Designing a minibinder against a DinB superfamily protein

How does a small protein grip a surface where greasy side chains lie among histidines, tyrosines and arginines? It must cover the hydrophobic groups while finding partners for any polar groups it shields from water. That is the problem at this mostly helical site on a DinB superfamily protein from Bacteroidota.

Target sequence: MSSTLLEFFERDLLKLREEIGLYAEESAIWEVRGSIANSAGALCLHLTGNLRHFIGAVLGNTGYIRQRDLEFSLRNVPRVELLAGIDEARTDIKNVLQHFSEADFDKTYPLEKHGQVVSNRYMLLHLLTHLNYHLGQVNYHRRLVS

Starting binder, 68 residues with three helices: SEFDDLSPAEQALVDAYLLRQLLERSGPPPGGPLARAFEREVERFEAEADELDPSFDRDAFLARFFRR

Structure prediction before any mutation:
């Protein structure tokens, strides 16, 4: 399971990296139009903060301190910093999952999810689908505003 | 769009739906132990939704969430 999850995370994070890079104007990353709630910049900060916390800090003991409110309130973070955050999330995921056995996947995740005890396997699959969902929003945002 | 604003039952159902879509497109060959391991987790997401809200109309929610 570890190699399959690594492939899925890596594919989606490389796609996120590509989408952030494809904005012709850096300021367009931060546009909010119509009824959308979040720019692609905010979604990128949210995704990388989420993954660096729940995988890097919680499973990998990286010492990353998440500031979730800032993920949604920051504006105009330089593109180079967004790309670096994606690459840090990729590194954290590789460092944790490359050594995960099937027994490690079956262990209890250290934090409860919505008040429930879940396995590492369950939590990692949730984090994957959460990434996939918001990546779709980033792709569509880029195609509309770029 | 508001994945994080969904109830826990709703999030579990969206997780199951998206994981099924991912496995259909890019998952391991069906019928093997790895494919069964993924399918068990899809069932766990669905079971959690039922535990959190047993009266919840799954099909109606998913139709609305993914069709808007």
């Amino acid at each position: 399971m570890s190699s399959t999850l690594l492939e899925f995370f890596e594919r989606d994070l490389l796609k996120l990296r590509e989408e952030i890079g494809l904005y012709a104007e850096e300021s367009a990353i931060w546009e909010v139009r119509g009824s959308i709630a979040n720019s692609a910049g905010a979604l990128c900060l949210h995704l990388t903060g989420n993954l660096r916390h729940f995988i890097g800090a919680v499973l990998g003991n990286t010492g990353y301190i998440r500031q979730r409110d800032l993920e949604f309130s920051l504006r105009n973070v330089p593109r180079v910093e967004l790309l670096a955050g994606i690459d840090e999330a990729r590194t954290d995921i590789k460092n944790v999952l490359q050594h995960f056995s099937e027994a490690d996947f079956d262990k209890t995740y250290p934090l409860e999810k919505h008040g429930q005890v879940v396995s590492n396997r369950y939590m990692l699959l949730h984090l994957l689908t959460h990434l996939n969902y918001h990546l779709g929003q980033v792709n569509y945002h880029r195609r509309l505003v770029s | 769009s508001e994945f994080d604003d969904l109830s826990p039952a709703e999030q579990a159902l969206v997780d199951a739906y998206l994981l099924r879509q991912l496995l259909e497109r890019s998952g391991p060959p069906p019928g093997g132990p790895l494919a069964r391991a993924f399918e068990r987790e899809v069932e766990r997401f669905e079971a959690e939704a039922d535990e959190l809200d047993p009266s919840f109309d799954r099909d109606a929610f998913l139709a609305r969430f993914f069709r808007r």

All structures and outcomes here come from computational prediction, with nothing measured. Each trial makes swaps in the parent, the best binder so far, and is judged against it.

What happens with L22I and E51R? L22, in the binder's first helix, rests against the target's F8 and L128, while E51, in the second, has no lasting partner. The modelled interaction gets stronger, and this design becomes the parent. I22 keeps those contacts and adds the target's N132, R51 hydrogen bonds to the target's Q116, and the binder's F38 reaches the target's F8. Better packing, the new bond or both may be responsible.

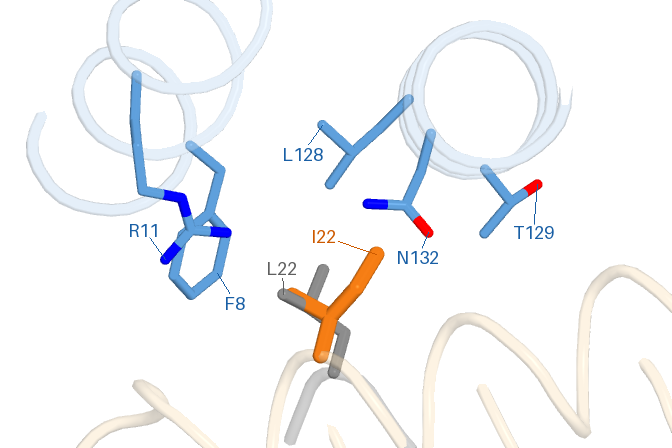
L22I near the target's F8, L128 and N132, with the old side chain gray, the new one orange and target residues blue. Dashes in these pictures mark polar contacts in a single prediction; a bond that most other predictions lack is treated as absent in the text.

How do F45K and E48D fare in the second helix? F45 lies against the target's Y122, L125 and H126, and E48 grazes its Q116 and Y122. The prediction is about level, so the parent stays. K45 retains only Y122, bonding to its backbone, and D48 also bonds to Y122. The binder's E41 gains a salt bridge to the target's R121. Polar gains may offset lost aromatic packing.

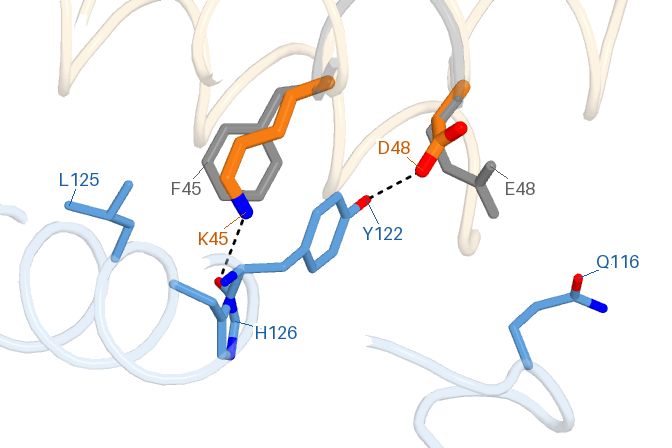
F45K and E48D beside the target's Q116, Y122, L125 and H126.

What do D15Q and S26T do? D15, in the first helix, hydrogen bonds to the target's H126 and T129, and S26, in a loop, to its R11. The variant is predicted to bind far worse. Both new residues keep those partners, but the binder's D4 loses its bond to the target's H130. Glutamine's extra length or missing charge may be at fault, though S26T could contribute.

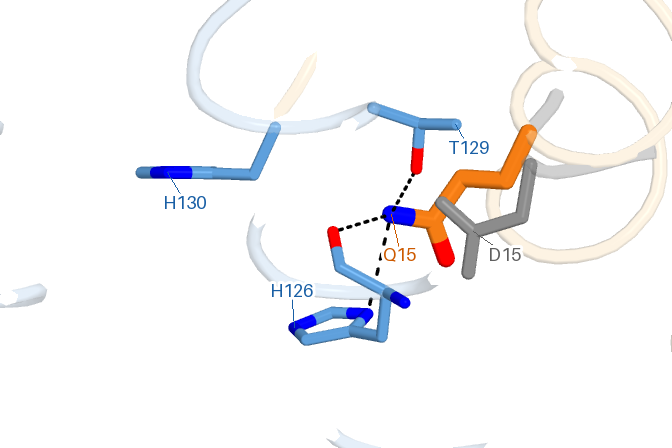
D15Q with the target's H126, T129 and H130.

What about P8V with F66L? P8, in the first helix, touches the target's H114, and F66, in the third, brushes its Y133. This pair comes out behind in the prediction. V8 still meets H114, while L66 has no stable contact. Such small differences do not readily explain the result.

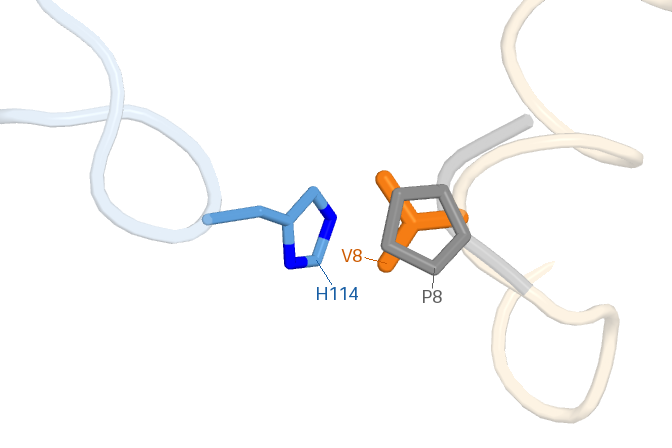
P8V next to the target's H114.

What follows from L18H and F65T? L18 in the first helix and F65 in the third both lean on the target's Y133, and L18 also meets its T129. The swaps are predicted to destabilize the complex. H18 keeps its neighbors and bonds to the target's N132, but T65 loses contact, and the binder's D4 loses its bonds to the target's H46 and H130. The new bond apparently cannot repay those losses.

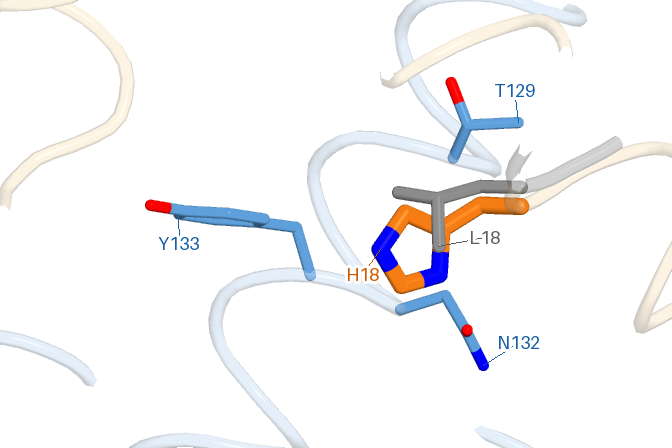
L18H among the target's T129, N132 and Y133.

How does D15E fare alongside F65L? D15 bonds to the target's H126 and T129, and F65 touches its Y133. The modelled interaction gets weaker. E15 keeps the bonds, but L65 loses Y133. In the binder's opening loop, F3 leaves the target's H126, and D4 stops bonding to the target's H46 and H130. A longer acid may nudge that loop aside.

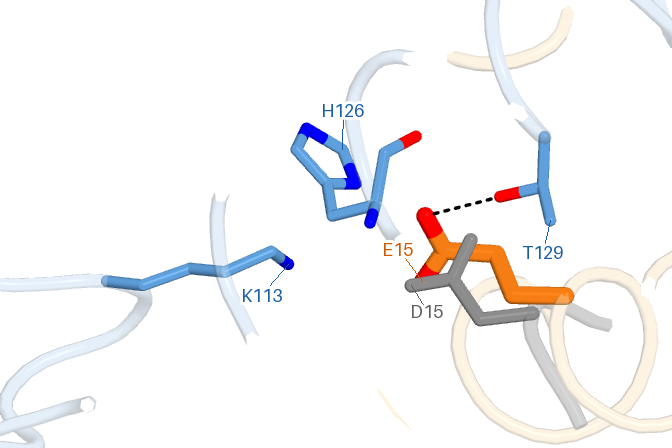
D15E near the target's K113, H126 and T129.

What if F3Y and L19Y introduce tyrosines? F3 nestles against the target's H126, H130 and Y133, and L19, in the first helix, against its L125. The design falls far behind in the prediction. Y3 adds a bond to H126 and Y19 still touches L125, but the binder's L34 and F38 lose the target's M1 and L125, respectively. Added bulk may displace the second helix.

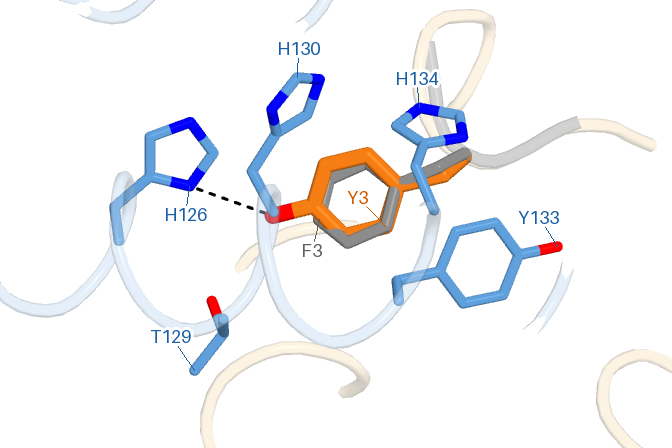
F3Y beside the target's H126, H130 and Y133.

And D15Y with L23Y, both in the first helix? D15 bonds to the target's H126 and T129, while L23 meets its F8. Predicted binding is far worse. The binder's placement is too uncertain to assign new contacts. Large rings may crowd this face of the helix, but neither swap can be singled out.

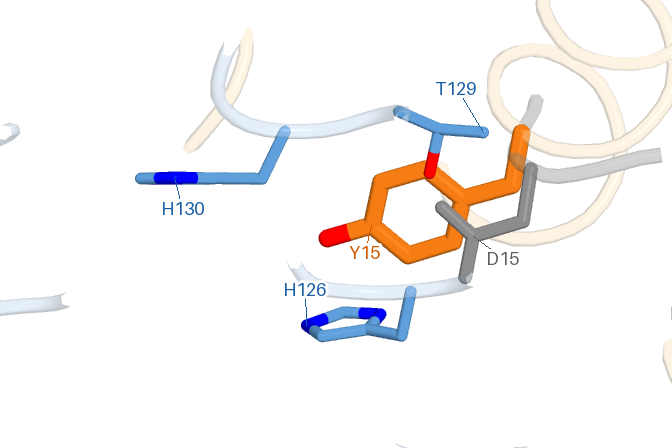
D15Y with the target's H126, T129 and H130.

What comes of I22A and E41Q? I22 touches the target's F8, L128 and N132, and E41, in the second helix, its R121 and L125. The modelled interaction weakens. A22 makes no lasting contact, while Q41 keeps L125 and trades R121 for the target's Y122. Alanine is probably too short to cover the hydrophobic patch, and removing a negative charge near R121 may also cost something.

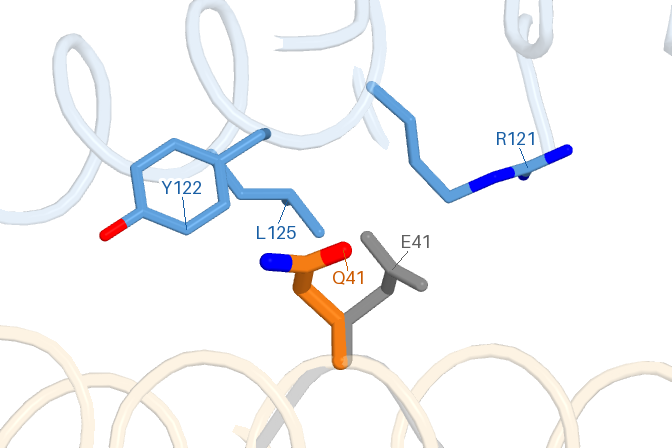
E41Q near the target's R121, Y122 and L125.

How does D15E do with E39L? D15 bonds to the target's H126 and T129, whereas E39, in the second helix, has no regular partner. The variant is predicted to bind worse. L39 stays unengaged, E15 loses the T129 bond, and the binder's F3 and D4 lose their respective links to the target's H126 and H130. This pattern suggests position 15 as the cause.

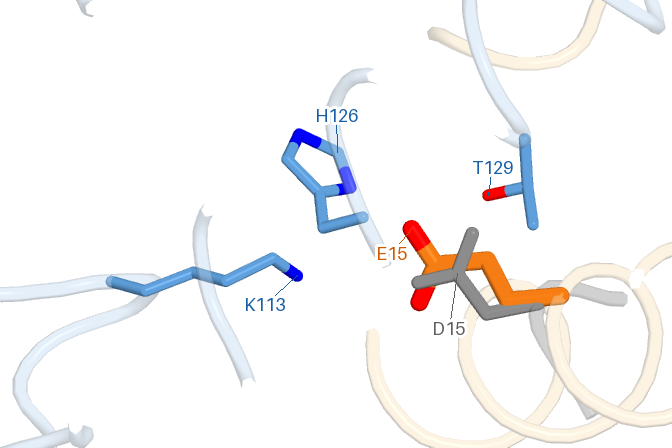
D15E beside the target's K113, H126 and T129.

What if D15E comes with R58Y instead? D15 has the target's H126 and T129 as partners, and R58, in the third helix, has no steady one. The pair is predicted to destabilize the complex greatly. E15 keeps its bonds and Y58 finds no partner, while the binder's F3 and D4 suffer the same losses as in the previous trial. The contacts do not explain the larger drop.

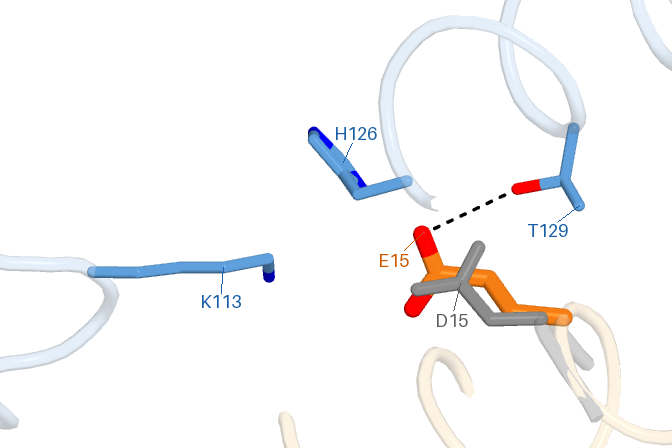
D15E and the target's K113, H126 and T129.

What is the effect of D4E and L19Y? D4 hydrogen bonds to the target's H46 and H130 and forms a salt bridge with its R68, while L19 touches its L125. The modelled interaction gets much weaker. The binder shifts, E4 holds none of those partners, and Y19 moves to the target's T129. The polar cluster may need the shorter acid, but L19Y also features in an earlier large loss.

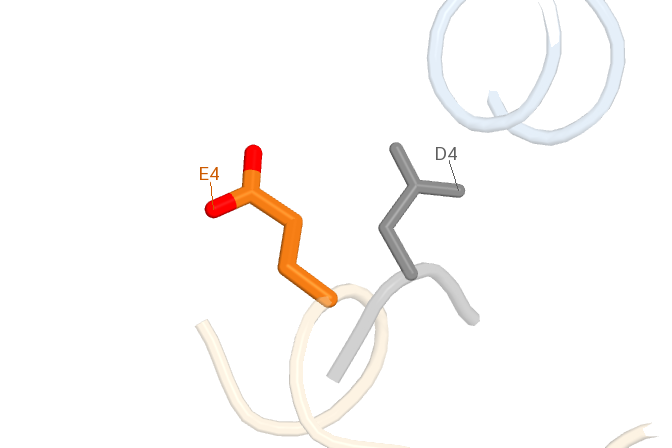
D4E, with the old binder overlaid on the new pose and no target residue near enough to draw.

Where do E48N and F65Y lead? E48 skims the target's Q116 and Y122, and F65 rests on its Y133. Predicted binding is essentially unchanged, and the parent stays. N48 hydrogen bonds to Q116 and Y122, and Y65 to Y133, while the binder's Q11 loses its bond to the target's H114. New hydrogen bonds may bring little when they merely replace bonds to water.

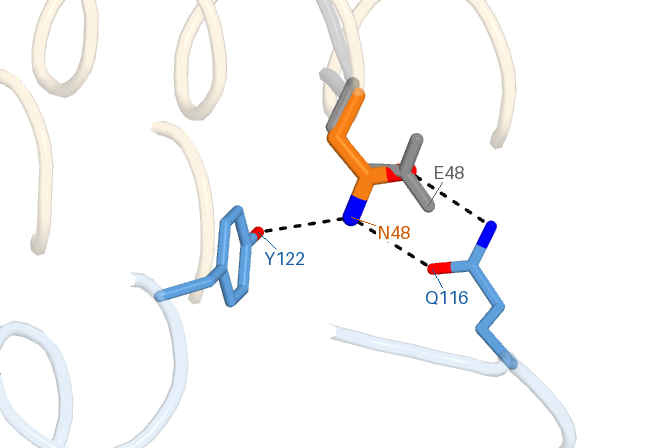
E48N with the target's Q116 and Y122.

What happens when F3Y joins D15E? F3 contacts the target's H126, H130 and Y133, and D15 bonds to its H126 and T129. The combination comes out behind in the prediction. Y3 loses H126, E15 loses the T129 bond, and the binder's D4 loses its salt bridge to the target's R68. Enlarging side chains around H126 plausibly disturbs a close fit.

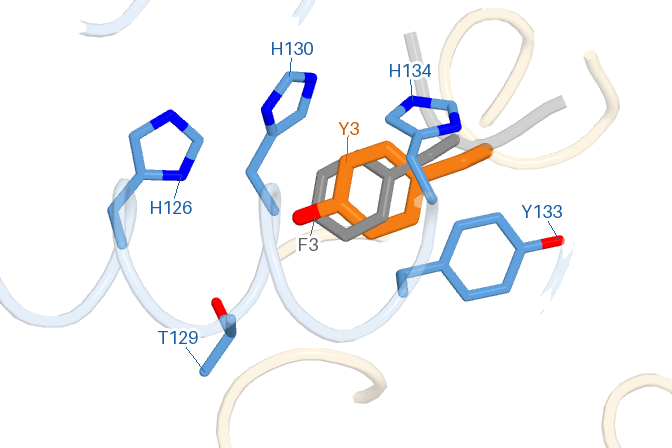
F3Y near the target's H126, T129, H130 and Y133.

How about E48D with F56L? E48 only brushes the target's Q116 and Y122, and F56, in a loop, has no lasting target contact. The swaps are predicted to stabilize the complex, and both pass into the parent. D48 sits against Y122 and hydrogen bonds to it, the binder's E41 forms a salt bridge with the target's R121, and L56 stays unengaged. Those gains also appear in the earlier E48D trial, where F45K may cancel their benefit, though a role for F56L remains possible.

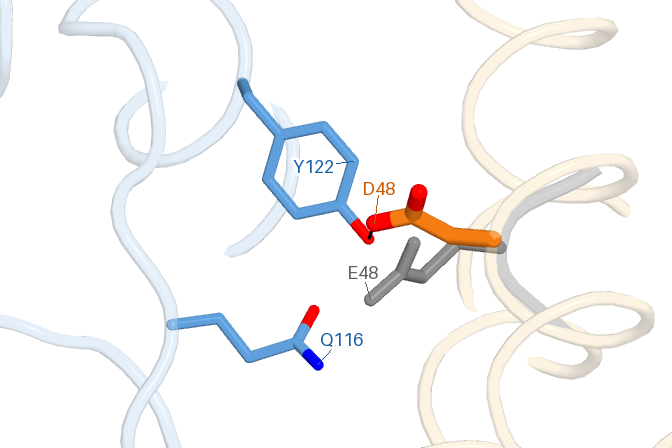
E48D beside the target's Q116 and Y122.

What do E2D and V14A bring? E2, in the opening loop, grazes the target's Y133, while V14, in the first helix, lacks a steady partner. The design is predicted to bind better and becomes the parent. D2 lies against Y133 and bonds to it and to the target's Q137, and the binder's S1 reaches the target's F72. A14 makes no lasting contact. The shorter acid may seat the loop better, although its effect is not isolated.

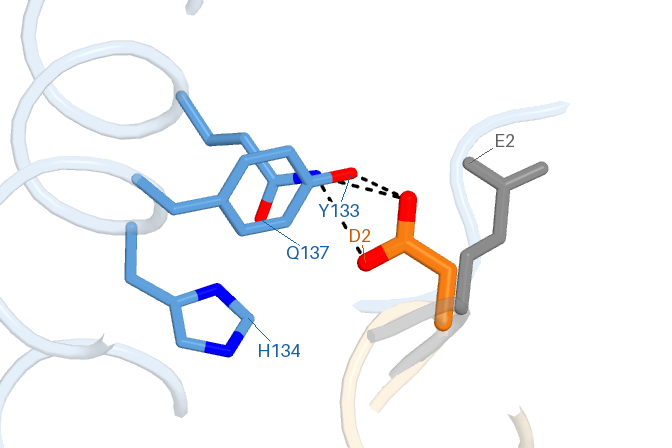
E2D with the target's Y133, H134 and Q137.

What if I22R and F45R introduce arginines? I22 now touches the target's F8, L128, T129 and N132, and F45 its Y122, L125 and H126. The modelled interaction becomes far weaker. No reliable binding arrangement emerges, so new contacts are unknown. Burying positive charges against largely hydrophobic patches is a likely cost.

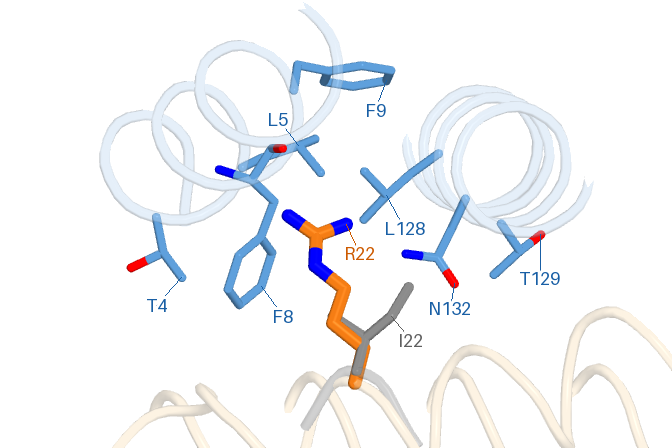
I22R, overlaid on the earlier design's pose, near the target's F8, L128, T129 and N132.

How do A37S and L52A fare in the second helix? A37 lightly touches the target's M1, and L52 has no regular partner. The prediction hardly moves, so the parent is kept. S37 only grazes the target's M1 and R121, and A52 stays unengaged. The binder's R44 no longer sits near the like-charged R121, with no evident benefit. Both swapped positions seem peripheral.

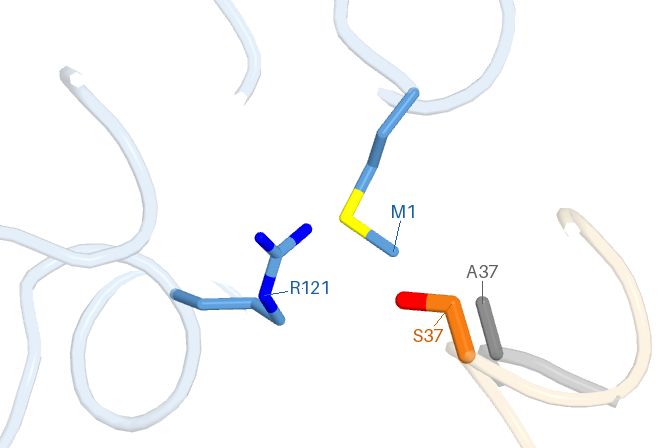
A37S near the target's M1 and R121.

What results from A12F and I22H? A12, in the first helix, skims the target's Y122, and I22 meets its F8, L128, T129 and N132. The variant is predicted to bind worse. F12 reaches the target's K113, H114 and Y122, but H22 retains only F8. The binder's D4 loses its bond to the target's H130, and the binder's E41 its salt bridge. These losses probably outweigh the new aromatic packing.

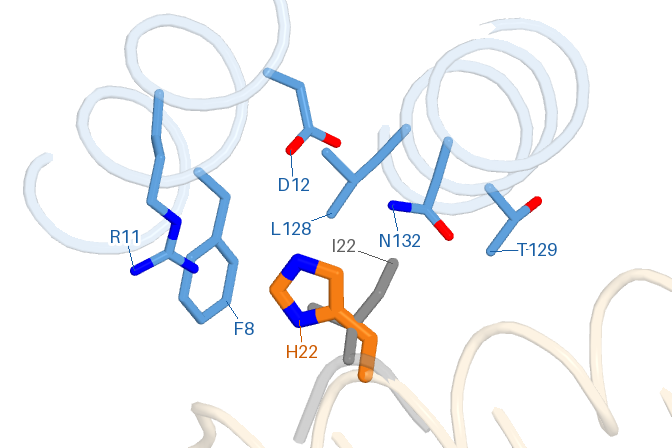
I22H among the target's F8, L128, T129 and N132.

Which design is best overall? It carries E2D, V14A, L22I, E48D, E51R and F56L, and comes out far ahead of the start in the prediction, with a confidently modelled interface.

Final sequence: SDFDDLSPAEQALADAYLLRQILERSGPPPGGPLARAFEREVERFEADADRLDPSLDRDAFLARFFRR

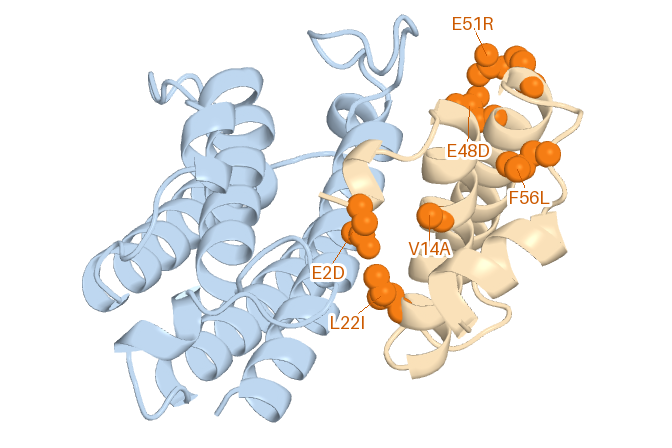
The whole final complex, with the target pale blue, the binder pale orange and side chains that differ from the start as orange spheres.

So what does this target want from a binder? The predictions favor short acids at its polar sites: binder D2 at the target's Y133 and Q137, D4 at its H46, H130 and R68, D15 at its H126 and T129, and D48 at its Y122. They also favor hydrophobic cover, with binder F3 against the target's H126, H130 and Y133, I22 against its F8 and L128, L18 and F65 on its Y133, and L19, F38 and F45 around its L125. Binder E41 and R51 add polar links to the target's R121 and Q116.

And what is best avoided? Because the swaps come in pairs, lessons about single positions are inferences. The most consistent is to keep aspartate at binder position 15, since every larger replacement accompanies weaker predicted binding. The predictions also disfavor designs with a longer acid at 4, tyrosine at 3 or 19, or a tiny, polar or charged residue at 22. Above all, they favor preserving the fit of the binder's opening loop and first helix over adding contacts at its expense.